Scientist: The target is a SIMPL domain-containing protein from Bdellovibrionales: MKKTIAALILTFATCIAHADDRLIIVSGSAEKGLDPNMVIMNVEVWSKATTAKQAQQLAATQYKQVKKTFDDFKIKKEDIQTDNYSLNPEYIYDQKTQQNKMVGFRVVNNVLVTFRNVADAGNFLDALVVEKKGTDSGVNVNNINWDSDQRQRVETAALADAVHSAKAKAEEIAKAAGVKIKNVARISHGASAIRPPMPMNRGFAMKAMAAGDSAPTELSGGQIKVRVEVTAEYEIN

The starting nanobody, numbered sequentially, is: QVQLVESGGGLVQPGRSLRLSCAASGYDFGHAFVAWYRQAPGKQRELVASIFGRRFTQYADSVKGRFTISRDNGKNTVYLQMNSLKPEDTAVYYCNVVLKNYWGQGTQVTVSS

This is the structural model for those sequences.
């Protein structure tokens, strides 16, 4: 009976004394610039033919030429990633019968390529997309994204600046409120990669990005912008 | 030493055309990522068009169908053909080598009656 009463008092006092009443809660952010040192490209190899087998053979022949270009530019195997491969019947609308008529098959082979010699990326791109006289196969480069293998390091460095930003805000609030910051109660962060590398092989973007209709890359002054954000809770007197 | 020199700006009436040129020295445009930006008074600089390699071009929505970016590697020059000019196209136009962040000094384009 006496031990139970003492335990209840200690639990109650602990709950009452904790931080709920006296906090300043702020967010801080930082942004750092990062020079691109790689580019990620969606390389689309396509073909069409009256039979599925012929379409697949045309696509394989076209991909062999693409692979030769990868070898000529010394692209490592780990920098080549198959995104998807599809084989689909093609249809046209027949006005006489008011029905779709199957006219053959189309192969699409999407490959993500990381190109690490960014100064030479224009030559690589031009070598991939060679003019062709025929219309039964080809290569498109969809979605060109600039990135850096230093992104994580820069993001980590930006976290310190984001915490400093939060602390500066909390100090100004404390000053205006006539209180003093006692200590840090909690810090949390959500990594906010402002410009994550995204293969832009989504429907409209793929078509719009083929043959040079791509949206502008997300560079500012020639740099990738890495932004991080933290939330900080400061106990006050 | 890298220099980018824009030219071809001027005062024109709405509906007319201009061709801007950006000539480089000390840098080979060849296959580089080159862009045209513009800045109107009191506004932020905005991307207008870009070219990467020989034929991968992009355009701002506000100029698509009216402006054409191109390059002539024999002259180490990038062009911006501006057709159907509107008063809202009035700005200083800048040439930029995107990955190196090289800029020209700009050329003024003024579209007014």
């Amino acid at each position: 009976m006496k031990k139970t009463i003492a335990a209840l008092i200690l639990t109650f006092a602990t709950c009452i004394a904790h931080a709920d009443d006296r906090l300043i809660i702020v967010s801080g952010s930082a942004e750092k610039g990062l020079d691109p040192n790689m580019v990620i490209m969606n390389v689309e190899v396509w073909s069409k033919a009256t039979t599925a087998k012929q379409a697949q053979q045309l696509a394989a022949t076209q991909y062999k030429q693409v692979k030769k270009t990868f070898d000529d530019f010394k692209i490592k195997k780990e920098d080549i990633q198959t995104d998807n491969y599809s084989l689909n019947p093609e249809y046209i609308y027949d006005q006489k019968t008011q029905q779709n008529k199957m006219v053959g098959f189309r192969v699409v082979n999407n490959v993500l390529v990381t190109f690490r010699n960014v100064a030479d990326a224009g030559n690589f791109l031009d070598a991939l997309v060679v003019e062709k006289k025929g219309t039964d196969s080809g290569v498109n480069v969809n979605n060109i994204n600039w990135d850096s293998d230093q992104r994580q390091r820069v993001e980590t460095a930006a976290l310190a600046d984001a915490v400093h930003s939060a602390k500066a805000k909390a100090e100004e609030i404390a000053k205006a409120a006539g209180v003093k910051i006692k200590n840090v109660a909690r810090i949390s962060h959500g990594a906010s990669a402002i410009r994550p590398p995204m293969p832009m092989n989504r429907g409209f973007a793929m078509k719009a990005m083929a043959a040079g209709d791509s949206a502008p890359t997300e560079l500012s002054g020639g740099q990738i912008k890495v932004r991080v954000e933290v939330t900080a809770e400061y106990e006050i007197n | 030493q890298v220099q980018l020199v824009e030219s071809g700006g001027g005062l024109v009436q709405p509906g007319r055309s201009l061709r801007l040129s950006c000539a480089a020295s000390g840098y080979d445009f060849g296959h580089a990522f080159v862009a045209w930006y513009r800045q109107a008074p009191g506004k932020q600089r905005e991307l207008v068009a870009s070219i990467f390699g020989r034929r991968f071009t992009q355009y701002a929505d506000s100029v698509k169908g009216r402006f054409t970016i191109s390059r002539d590697n024999g002259k180490n020059t990038v062009y911006l053909q501006m057709n159907s000019l509107k008063p809202e196209d009035t700005a200083v136009y800048y040439c930029n080598v995107v990955l190196k962040n090289y800029w020209g000094q700009g050329t003024q384009v003024t579209v007014s009656s």

Colleague: All structures and binding changes here are computed predictions, not measurements.

Scientist: Briefly, what do Val98→Phe and Asn101→Thr in the binder's CDR3 do to binding?

Colleague: They impair predicted binding. Val98 rests against target Leu219, and Asn101 against target Gly221. The candidate has no reliable pose, so crowding by the phenylalanine ring is only a guess.

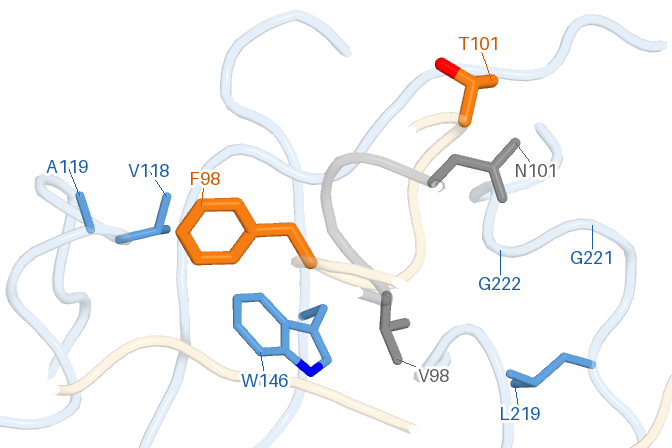
Val98→Phe and Asn101→Thr near target Leu219 and Gly221, with old side chains gray, new ones orange and target residues blue. In every panel, a dashed line is a polar contact in that particular model; only those that persist from model to model count as bonds in the text.

Scientist: What is expected from Phe56→Trp in CDR2 with Leu99→Trp in CDR3?

Colleague: Likely weaker binding than the parent sequence. Phe56 lies against target Leu125, Val129 and Val141, and Leu99 against target Val118 and Trp146. Tryptophans may be too bulky for these hydrophobic patches, but the model cannot place this candidate with confidence.

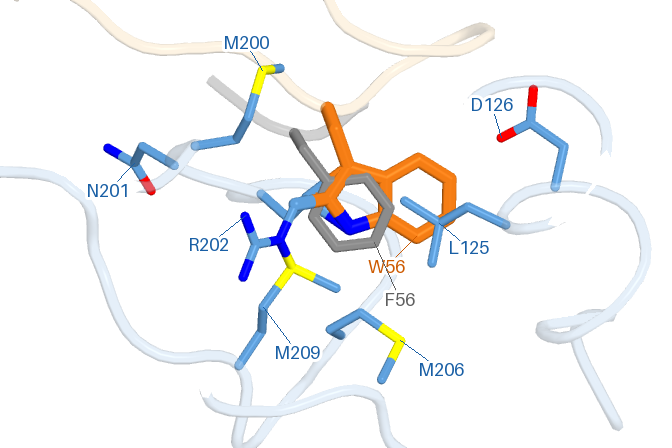
Phe56→Trp near target Leu125 and Asp126.

Scientist: Is His31→Tyr in CDR1, with Leu99→Ser, bad news?

Colleague: Yes, predicted binding suffers. His31 touches target Gly122 and hydrogen-bonds to target Asn123. Tyrosine could disturb that bond, while serine gives up leucine's hydrophobic surface. Without a dependable pose, neither can be singled out.

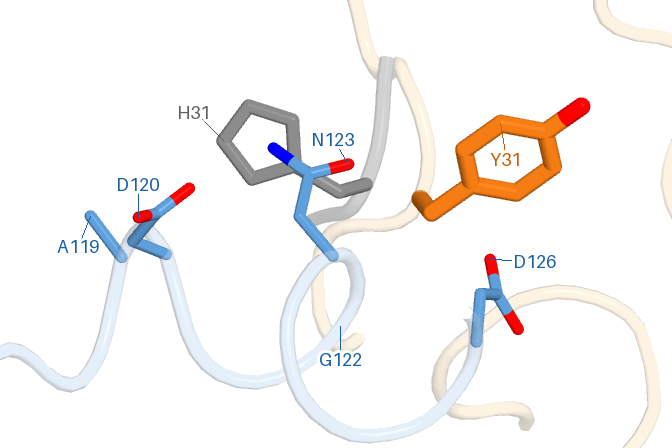
His31→Tyr near target Gly122, Asn123 and Asp126.

Scientist: Would Phe33→Trp in CDR1 and Phe56→Ile hurt?

Colleague: Yes, they're predicted to hurt. Phe33 meets target Trp146 and Thr217, where a larger ring may not fit. Isoleucine stays hydrophobic but branches near the backbone. Where either ends up is uncertain.

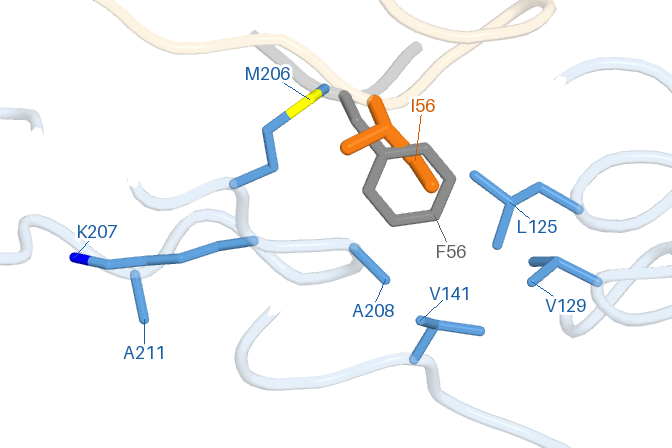
Phe56→Ile near target Leu125, Val129 and Val141.

Scientist: And Gly53→Lys with Phe56→Leu, both in CDR2?

Colleague: They impair modelled binding. Gly53 grazes target Gly122 and Asp126, perhaps leaving little room for lysine, and leucine offers less surface than Phe56. No trustworthy pose emerges, so the starting design remains the parent sequence.

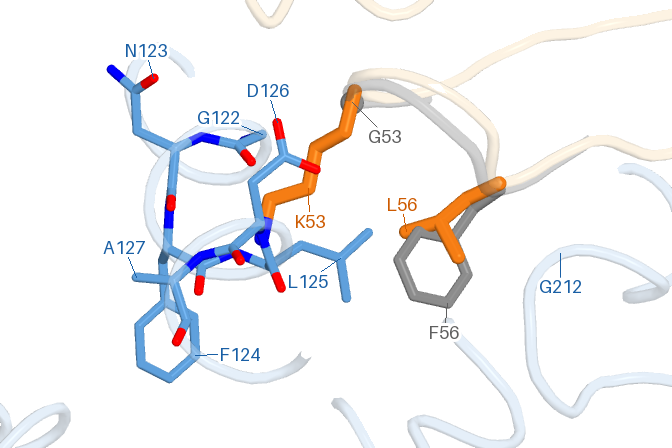
Gly53→Lys and Phe56→Leu, overlaid on the parent sequence's pose, near target Gly122, Leu125 and Asp126.

Scientist: What should we expect from Gly30→Ser and Ala32→Lys in CDR1?

Colleague: Likely much stronger binding, and both carry forward. Neither original residue touches the target steadily, nor does Ser30. Lys32 just brushes target Ala119, and the binder's Arg55 gains contact with the oppositely charged target Glu131. These modest changes don't fully explain so large a gain.

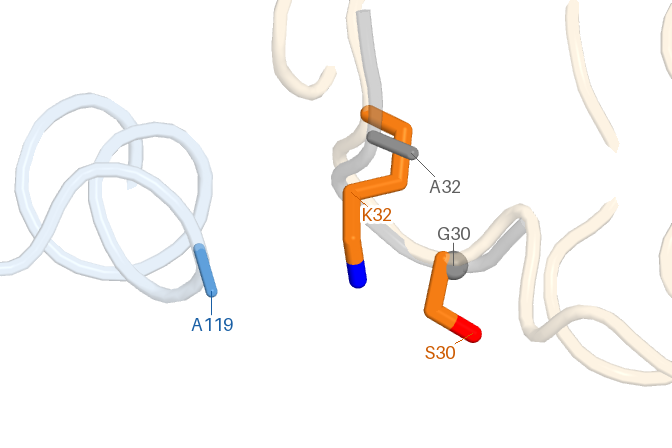
Gly30→Ser and Ala32→Lys, shown with target Ala119.

Scientist: Is Lys32→Arg with Gln58→Ile in CDR2 bad news?

Colleague: Yes, predicted binding suffers badly, and the pose becomes unreliable. Arginine keeps the charge but brings a broader tip toward target Ala119, and isoleucine replaces a polar residue that has no steady contact in this parent sequence. The contacts don't account for the loss.

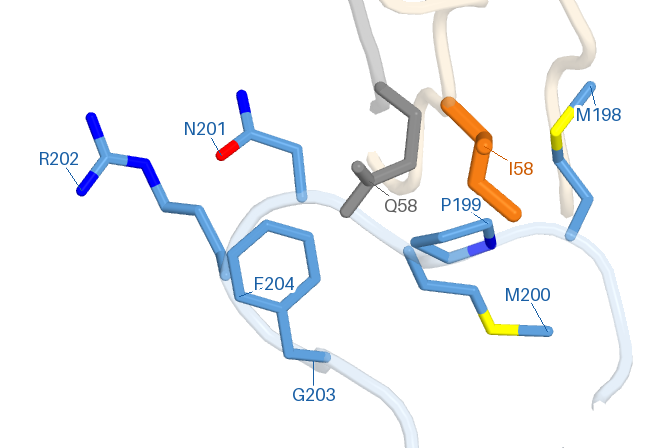
Gln58→Ile near target Met200 and Phe204.

Scientist: Would Phe52→Tyr and Phe56→Glu, both in CDR2, hurt?

Colleague: Yes, they're predicted to hurt greatly. Phe52 nestles among target Ala121, Gly122, Leu125, Ile144 and Trp146, while Phe56 now touches only target Ile144. Burying a hydroxyl or a charge there is plausibly costly, though no credible pose confirms it.

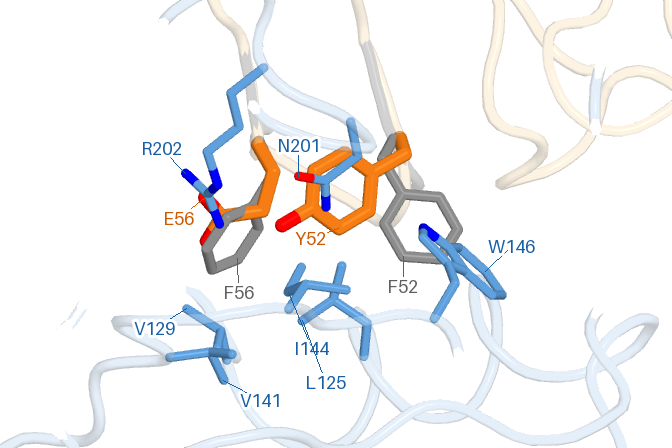
Phe52→Tyr and Phe56→Glu, overlaid on the parent sequence's pose, near target Leu125, Ile144 and Trp146.

Scientist: Briefly, His31→Leu with Phe56→Tyr?

Colleague: They sharply impair predicted binding. His31 here hydrogen-bonds to target Asp126, which leucine's side chain cannot do, and tyrosine brings a polar group toward target Ile144. Either could matter, as the placement is unresolved.

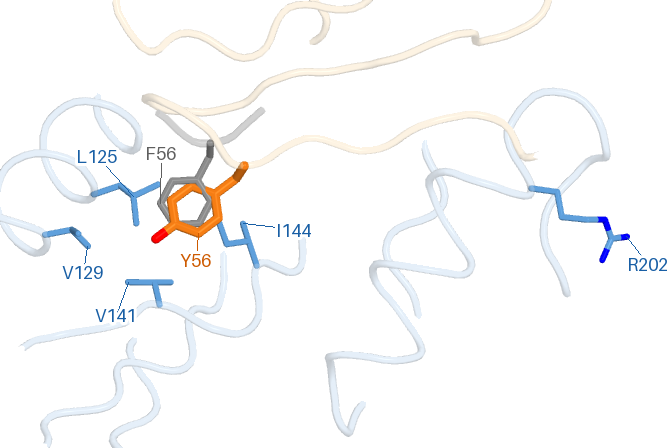
Phe56→Tyr near target Leu125, Val141 and Ile144.

Scientist: How are Phe33→Leu and Phe56→Leu expected to compare with the parent sequence?

Colleague: Binding likely improves, and both are kept. Leu33 retains the contact with target Trp146, and Leu56 reaches target Leu125 as well as Ile144. The pose shifts: the binder's Lys32 hydrogen-bonds to the backbone of target Ala119, and its Ser50 meets target Phe204. Smaller hydrophobic residues may let it settle better. Leu56 also appears in the weaker Lys53 candidate, so context seems to matter.

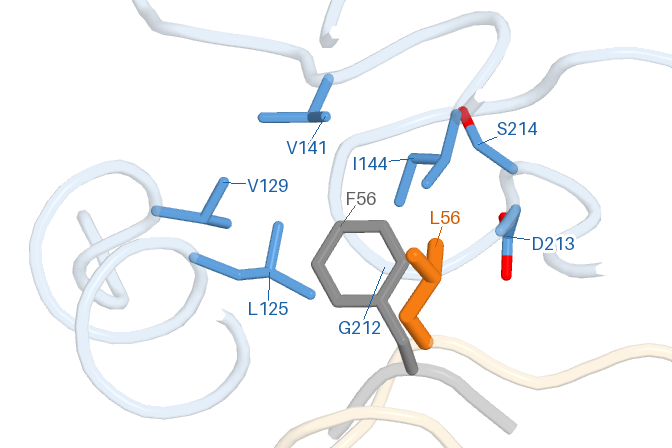
Phe56→Leu near target Leu125 and Ile144.

Scientist: Is Tyr59→Leu in CDR2, with Asn101→Arg, bad news?

Colleague: Yes, modelled binding drops steeply. Position 59 has no steady target contact either way. Asn101 sits against target Gly221, whereas arginine only skims target Gly221 and Gln223. The binder moves, and its Leu56 picks up target Met206. A long, charged side chain may suit position 101 poorly, though losing Tyr59 could act indirectly.

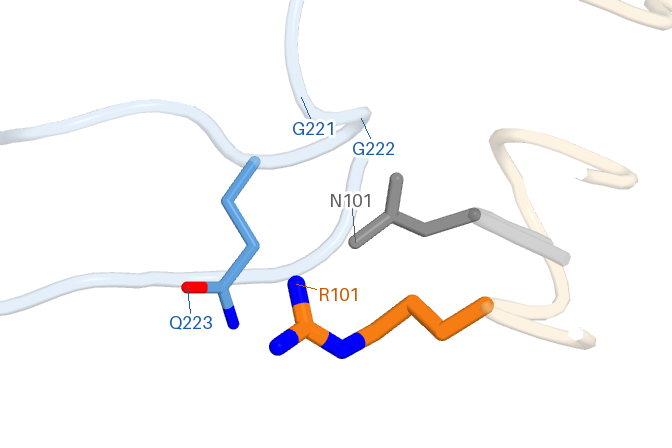
Asn101→Arg near target Gly221, Gly222 and Gln223.

Scientist: Would His31→Trp and Leu56→Val hurt?

Colleague: Yes, a large loss is predicted. His31 hydrogen-bonds to target Asn123 and Asp126, an arrangement tryptophan may be too big to preserve. Valine may fall short of target Leu125 and Ile144. Both ideas are tentative without a reliable pose.

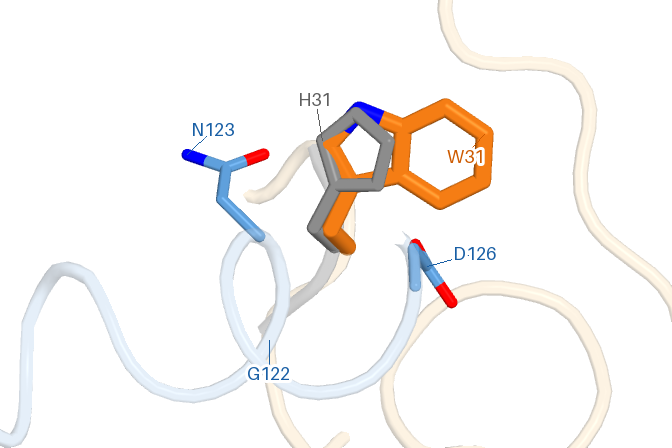
His31→Trp, overlaid on the parent sequence's pose, near target Gly122, Asn123 and Asp126.

Scientist: What about Phe52→Leu with Leu56→Phe?

Colleague: They improve predicted binding, giving a new parent sequence. Leu52 loses target Ala121 but keeps Gly122, Leu125, Ile144 and Trp146. The restored Phe56 adds target Val129 and Val141 to Leu125 and Ile144. The pair may cover this hydrophobic patch better with the ring at 56.

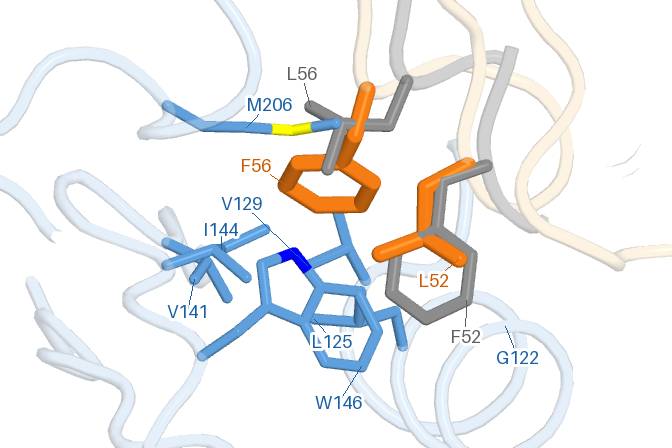
Phe52→Leu and Leu56→Phe near target Leu125, Val129, Val141, Ile144 and Trp146.

Scientist: What is the forecast for Arg54→Leu in CDR2 with Val98→Thr?

Colleague: Likely comparable binding, so the parent sequence stays. Leu54 keeps arginine's contact with target Asp126, including a backbone hydrogen bond, which suggests the charge is dispensable. The pose shifts, and the more polar Thr98 only grazes target Leu219, Gly221 and Gly222, where valine sits firmly against Leu219.

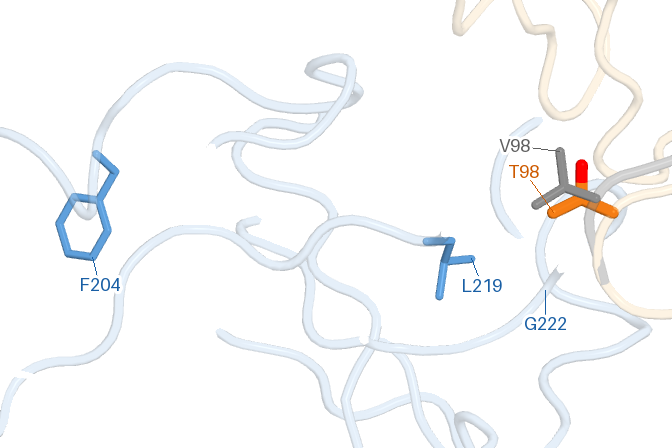
Val98→Thr near target Phe204, Leu219 and Gly222.

Scientist: Is Leu33→Val with Gln58→Thr bad news?

Colleague: Yes, predicted binding suffers heavily. Val33 still touches target Trp146, but the binder shifts, and Thr58 loses the contacts Gln58 makes with target Phe204 and Met206. Threonine may be too short, though valine could share the blame.

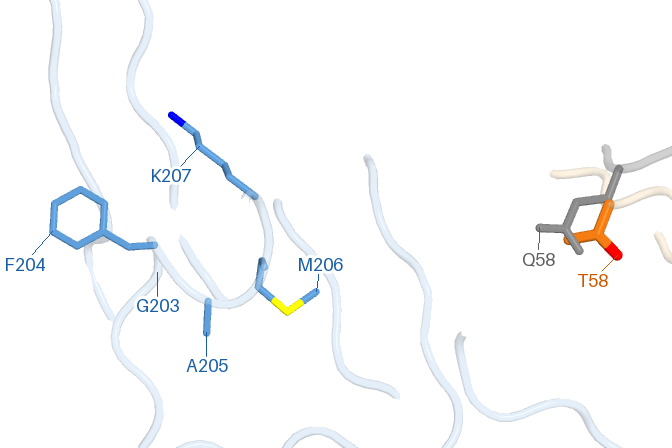
Gln58→Thr near target Phe204 and Met206.

Scientist: Which design comes out best overall?

Colleague: The one carrying Gly30→Ser, Ala32→Lys, Phe33→Leu and Phe52→Leu, with Phe56 restored. It has a confidently modelled interface and is predicted to bind far better than the start: QVQLVESGGGLVQPGRSLRLSCAASGYDFSHKLVAWYRQAPGKQRELVASILGRRFTQYADSVKGRFTISRDNGKNTVYLQMNSLKPEDTAVYYCNVVLKNYWGQGTQVTVSS

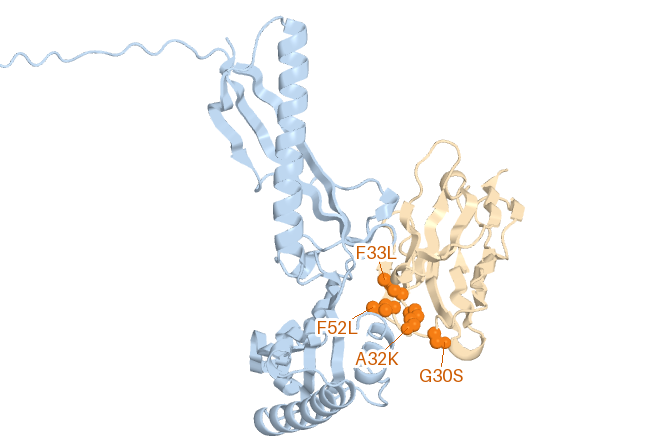
The final complex, with the target pale blue, the binder pale orange and side chains that differ from the start as orange spheres.

Scientist: So what does this target want from a binder?

Colleague: The predictions favor a hydrophobic center, with binder Leu52 and Phe56 covering target Leu125, Ile144 and their neighbors, and binder Leu33 and Leu99 against target Trp146.

Around it they favor polar partners: binder His31 bonding to target Asp126, and binder Lys32 and Arg55 to the backbones of target Ala119 and Val129. Binder Gln58 reaches target Phe204 and Met206, while the compact Val98 and Asn101 meet target Leu219 and Gly221. Position 54 bonds through its backbone and appears more tolerant.

They disfavor tryptophan at these contacts, polar or charged groups at 52 and 56, shortening 33 and 58 together, and replacing His31. Every replacement comes paired with another, so conclusions about single positions remain inferences.